User: A lone arginine stands out among the strand residues of a site on a Xanthomonas lectin. What does a nanobody need to bind there?

The target is: MTNNAMGQLLDAAAHTGAAGVRVVAGVVGADGAVRNGAGYAVAHVSTGHYLVSFQPPFQALDGVSVTQIYPGDGSTCDNAVIIRLDAGQVLLKTGDGGGNQSDRDFSFVAIGQGGALA

The starting nanobody is: QVQLQESGGGLVQAGGSLRLSCTTSGFTLPIVMVSWFRQAPGEEREFVGAIDLDLDLLYYADSVKGRFTISRDNAKNTFYLQMNSLKTEDTAVYYCAASVPTRYRGVYPPYWGQGTQVTVSS

Model: Every structure and outcome here is computed from models of the interface, not measured. Numbering runs sequentially along each chain, not by an antibody scheme, and that arginine is target R84. Each trial is compared with the parent sequence, the best design so far.

User: The first mutation is V to K at position 32 in CDR1, where valine rests against target R84. True or false: predicted binding weakens.

Model: True, and greatly. The model cannot place the binder reliably. A likely reason is repulsion between the lysine and the arginine.

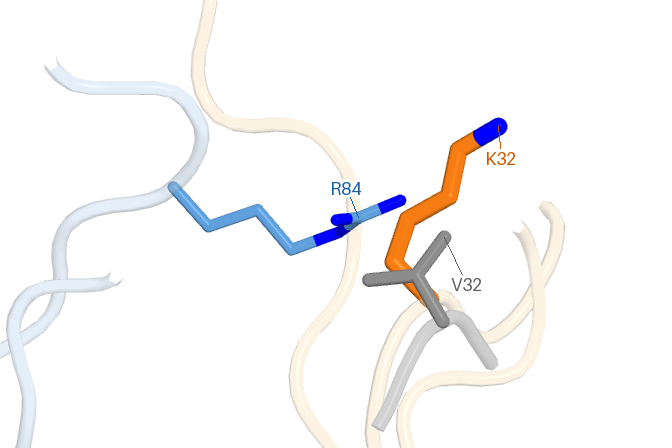
V to K at position 32 beside target R84, with the old side chain gray, the new one orange and the target blue. The close-ups each come from a single predicted structure, whose polar contacts are dashed; the discussion ignores those that don't recur across predictions.

User: In CDR2, Y59 lies against target A43, L51 and L91. What is the predicted effect of Y to T at position 59?

Model: Negative. Threonine touches target V45 and L51 but loses A43 and L91, and binder F47 loses its backbone hydrogen bond to target Q55. The ring probably covers this hydrophobic patch better.

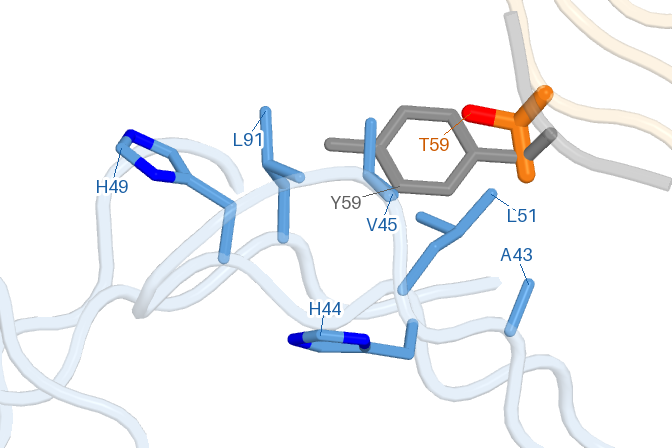
Y to T at position 59, with target A43, V45, L51 and L91.

User: Take L to G at position 55, Y to T at 59 and T to E at 102. L55 grazes target H49, I83, R84 and L91, and T102 in CDR3 grazes target R84 and L85. Is it correct that this outperforms the parent sequence?

Model: Incorrect; it is predicted to underperform badly, with no dependable pose. T59 already hurts alone, and the other two mutations cannot be separated.

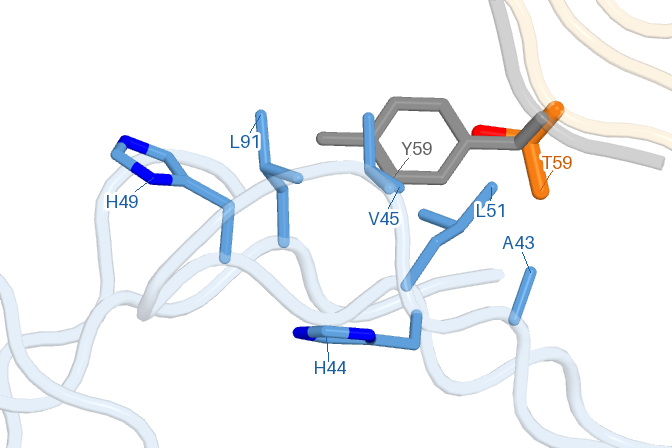
Y to T at position 59, one of this trial's mutations, near target A43, V45, L51 and L91.

User: In CDR3, P109 contacts target A87. True or false: with P to K at position 109, the nanobody binds less well.

Model: False; predicted binding is far better, and this becomes the parent sequence. The lysine only brushes target D86, but binder G106 gains a backbone hydrogen bond with target L85, and binder Y108 settles against target R84. Removing the rigid proline may let the loop align with the target strand.

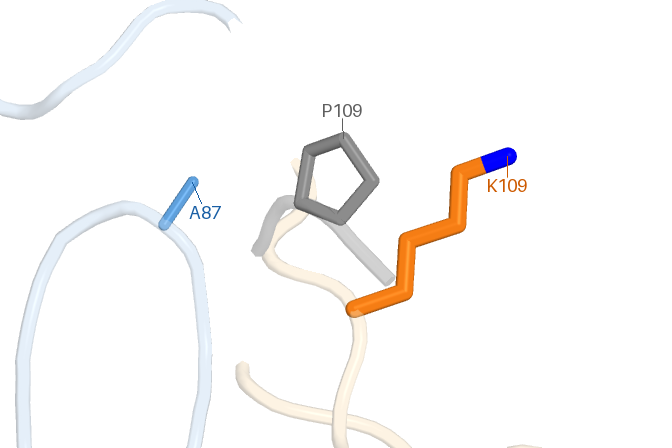
P to K at position 109, beside target A87.

User: What is the effect of M to D at position 33, G to A at 106 and Y to L at 108? M33 in CDR1 touches target L51. Both CDR3 residues bond to the backbone of target L85, and Y108 also lies against target R84 and hydrogen-bonds to it.

Model: Strongly negative, as modelled. A106 and L108 keep the backbone bonds and touch target R84, but the hydrogen bond to that arginine goes, and D33 leaves target L51. A charge beside that leucine may be costly, though no mutation is isolated here.

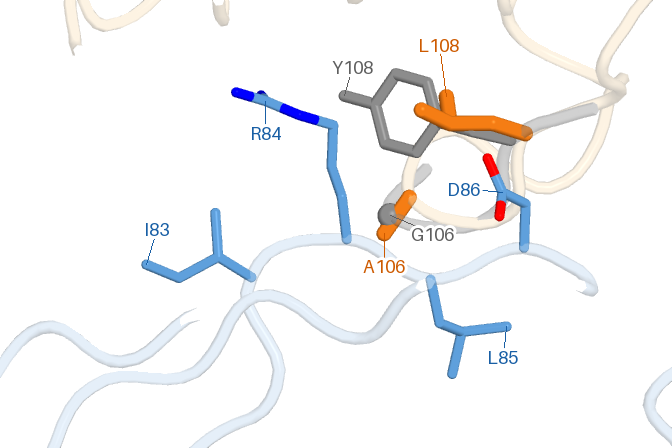
Y to L at position 108 and G to A at 106, along target I83 to D86.

User: Does G to A at position 106 alone, at that backbone bond to target L85, outperform the parent sequence?

Model: No, it is predicted to underperform, though less than the triple. The bond survives, so the contacts do not explain the loss. Glycine's backbone freedom may suit the loop.

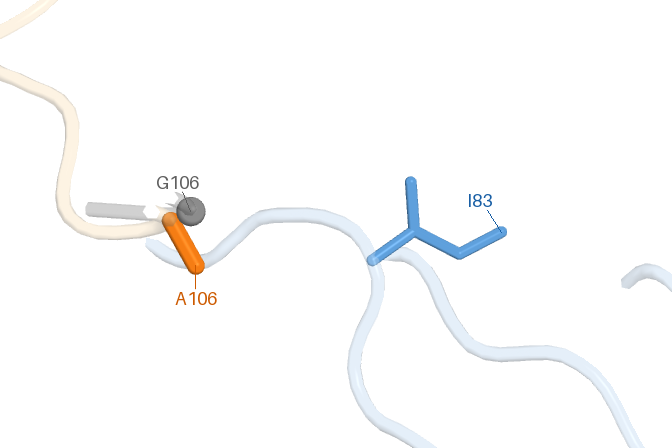
G to A at position 106, near target I83.

User: Consider Y to V at position 59, G to Y at 106 and Y to F at 108. Y59 now covers target A43, V45 and L51, while the other two hold the target strand at L85. True or false: predicted binding weakens.

Model: True, by a wide margin, and no trustworthy pose emerges. Losing both the ring at 59 and the glycine plausibly contributes, since other substitutions at each hurt alone.

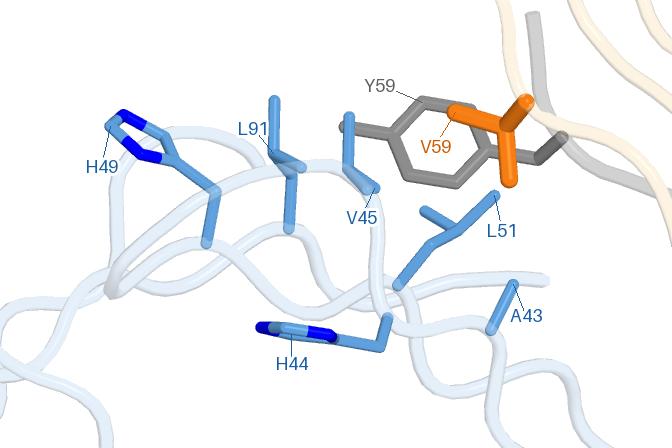
Y to V at position 59, with target A43, V45, L51 and L91.

User: What is the effect of L to Q at position 55, G to V at 106 and Y to F at 108? L55 skims target H49, R84 and L91, and the other two pair with target L85.

Model: Strongly negative in the prediction, with the binder's placement uncertain. The glycine is again a suspect, but any of the three could contribute.

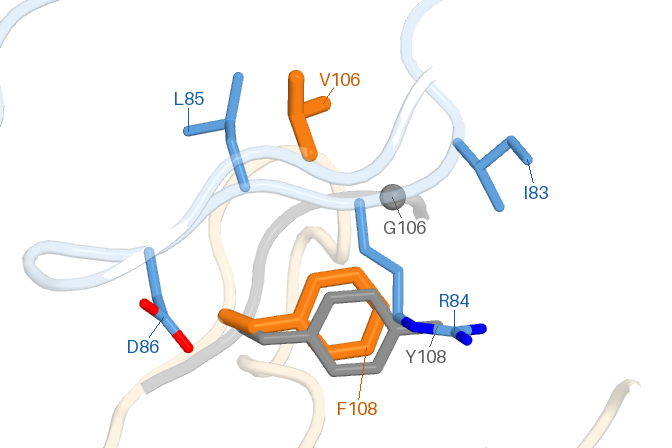
Y to F at position 108 and G to V at 106, along target I83 to D86.

User: In CDR3, P110 sits against target D86. Is it correct that P to L at position 110 outperforms the parent sequence?

Model: Correct; it is predicted to bind better, so L110 is carried forward with K109. Leucine touches the same target residue, so the contacts offer no explanation. Shedding another proline may relax the loop.

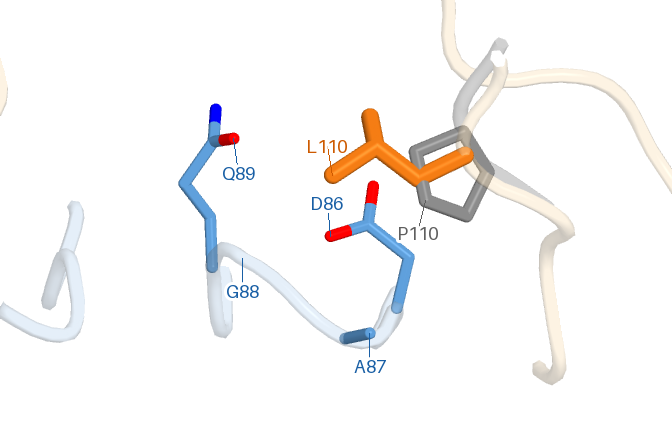
P to L at position 110, with target D86 to Q89.

User: Now take V to E at position 32, D to A at 54 and G to R at 106. V32 touches target R84, D54 in CDR2 forms a salt bridge with it, and G106 bonds to target L85. True or false: predicted binding weakens.

Model: True. E32 gains a salt bridge to target R84, but A54 loses one, and R106 makes no lasting contact. The losses seem to outweigh the new bridge, though their shares are unknown.

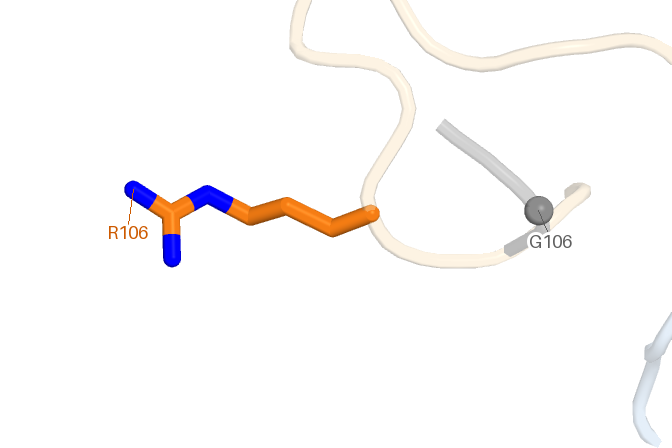
G to R at position 106, with the old binder laid onto the new pose and no target residue near enough to draw.

User: What is the effect of D to E at position 54, L to F at 55 and V to T at 100? D54 pairs with target R84, L55 grazes target H49 and L91, and V100 in CDR3 has no stable contact.

Model: Positive, as predicted, and all three join the parent sequence. E54 keeps the bridge, F55 nestles against target H49, I83 and L91, and T100 still has no stable partner. The ring filling a largely hydrophobic patch is a plausible reason, but it is not tested alone.

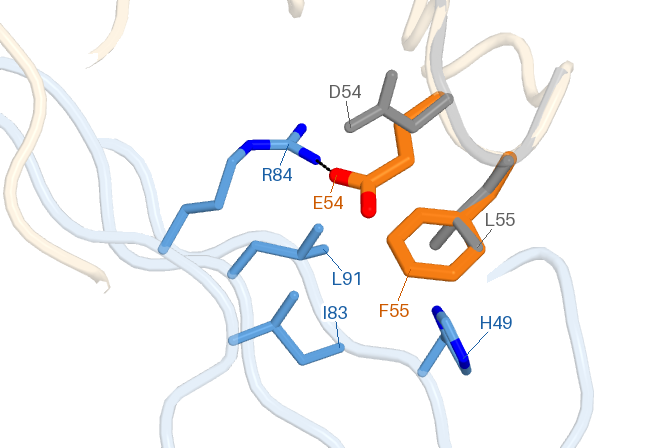
L to F at position 55 and D to E at 54, with target H49, I83, R84 and L91.

User: Y108 leans on target R84 and bonds to target L85. Does Y to N at position 108 outperform the parent sequence?

Model: No, predicted performance is on par, so tyrosine stays. N108 keeps the backbone bond but leaves the arginine. Binder G106 loses its bond, while binder V107 gains contact with target L61 and D86, perhaps compensating.

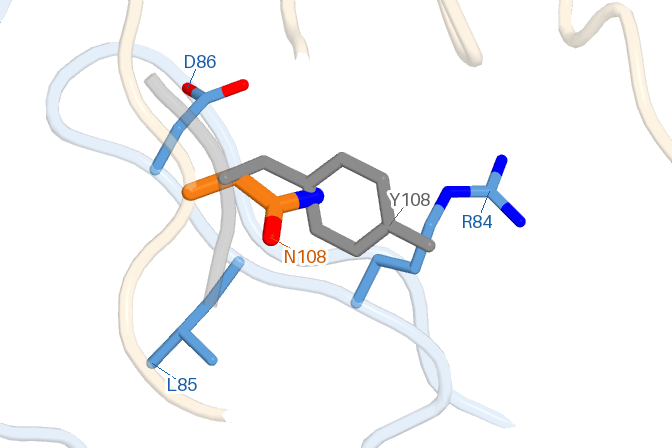
Y to N at position 108, with target R84, L85 and D86.

User: In CDR2, L57 touches target V45 and S46. True or false: L to I at position 57 weakens binding.

Model: False; it is predicted to bind just as well, and leucine stays. Isoleucine loses target S46 but keeps V45, which may be the contact that matters.

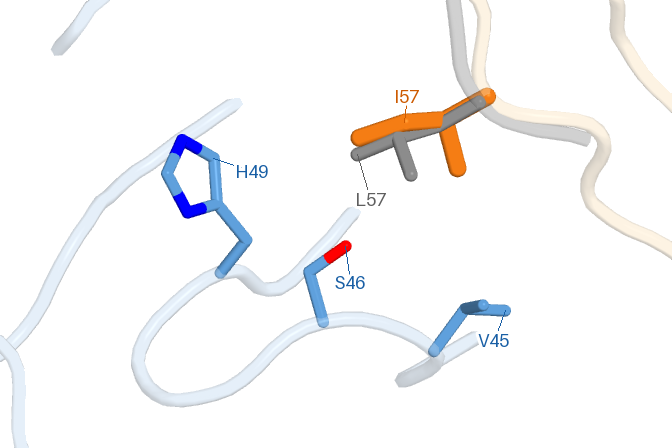
L to I at position 57, with target V45, S46 and H49.

User: In CDR1, S35 hydrogen-bonds to target Q89. What is the effect of S to Y at position 35?

Model: Strongly negative, as computed. Tyrosine trades that bond for one to target D86 and presses on target G88. Binder F37 loses target Q89, and binder R45 loses target P57, suggesting that the bulky ring pushes the framework away.

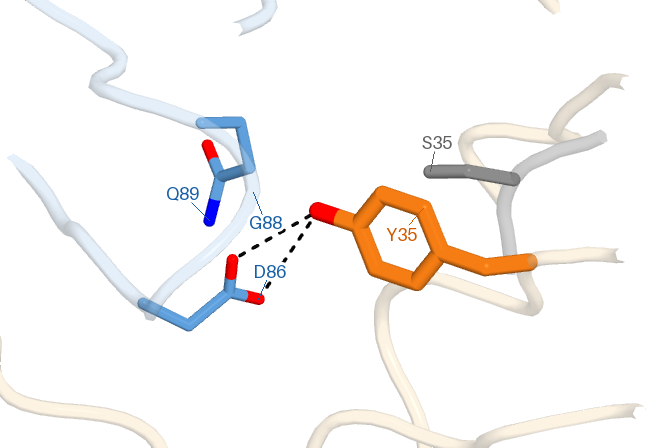
S to Y at position 35, with target D86, G88 and Q89.

User: In CDR2, A50 lightly touches target L51 and Q89. Is it correct that A to D at position 50 outperforms the parent sequence?

Model: Incorrect; predicted binding is far worse, with no reliable pose. Aspartate probably buries an unpaired charge beside the target leucine.

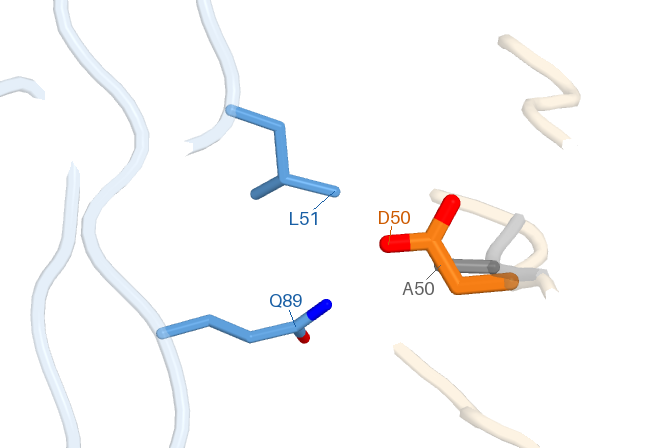
A to D at position 50, with target L51 and Q89.

User: E54 forms a salt bridge with target R84. True or false: E to Q at position 54 weakens binding.

Model: False; modelled binding is about the same, and glutamate stays. Glutamine hydrogen-bonds to the arginine, so a neutral polar partner seems enough here.

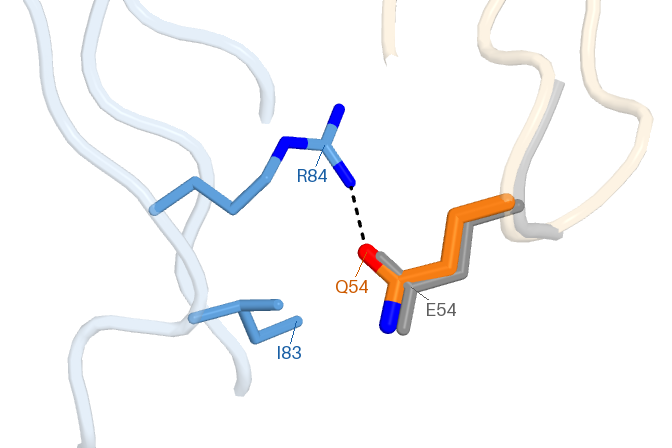
E to Q at position 54, with target I83 and R84.

User: In CDR3, V107 rests on target L85. What is the predicted effect of V to L at position 107?

Model: Neutral, so valine stays. Leucine makes the same contact, and its extra carbon apparently adds little.

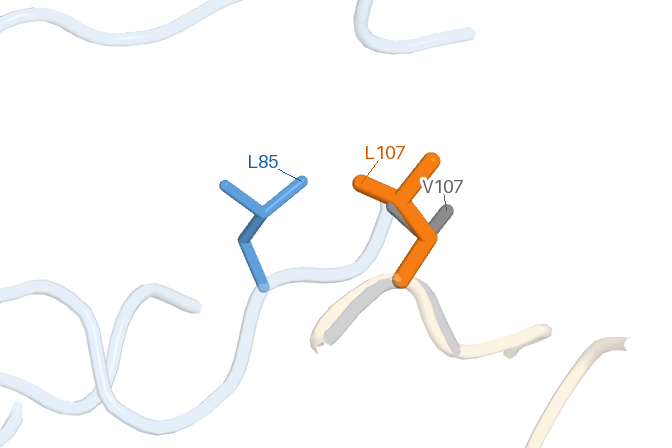
V to L at position 107, beside target L85.

User: In CDR2, D52 also forms a salt bridge with target R84. Does D to Q at position 52 outperform the parent sequence?

Model: No, it is predicted to underperform severely. Glutamine only grazes target L91. Binder V32 and E54 also lose their hold on the arginine, and binder F55 leaves target I83. D52 probably positions the arginine for its other partners.

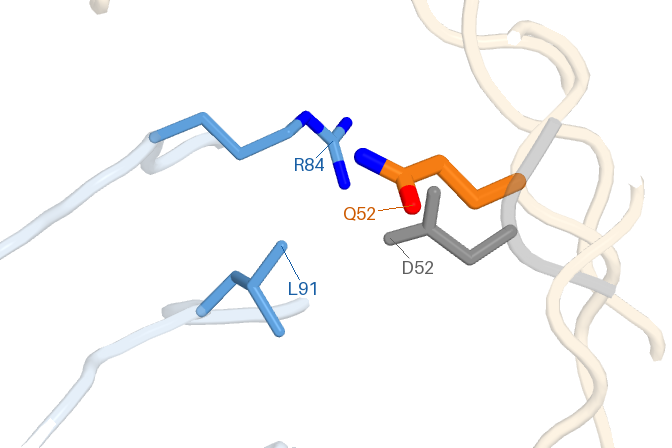
D to Q at position 52, with target R84 and L91.

User: Which design is best overall, and what does this target want?

Model: The best carries E54, F55, T100, K109 and L110, and is predicted to bind far better than the start, with a confidently modelled interface.

Its sequence is: QVQLQESGGGLVQAGGSLRLSCTTSGFTLPIVMVSWFRQAPGEEREFVGAIDLEFDLLYYADSVKGRFTISRDNAKNTFYLQMNSLKTEDTAVYYCAASTPTRYRGVYKLYWGQGTQVTVSS

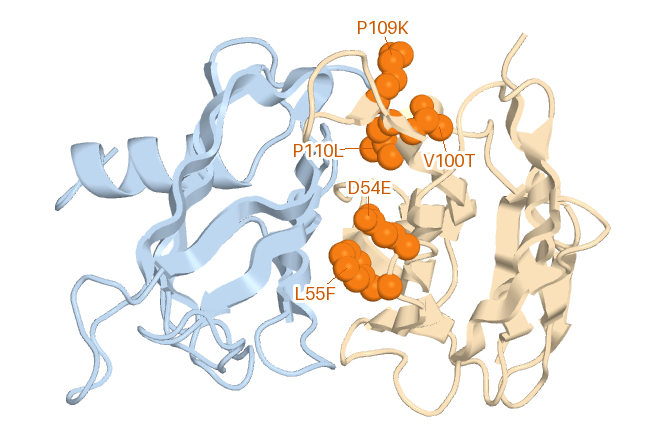
The final complex, with the target pale blue, the binder pale orange and the mutated side chains as orange spheres.

The predictions favor surrounding target R84 with binder D52 and an acid or amide at 54. They favor Y59 over the hydrophobic patch around target L51, and probably F55 against target H49, I83 and L91. In CDR3, they favor backbone pairing with target L85, glycine at 106, and lysine and leucine over the prolines at 109 and 110. Binder framework residues F37, R45, F47 and W112 cover the rest of the site, though none is varied.

Similar aliphatic side chains are tolerated at binder positions 57 and 107, as is asparagine at 108. The predictions disfavor lysine at 32, a bulky ring at 35, an acid at 50 and possibly 33, a small residue at 59, and giving up the aspartate at 52.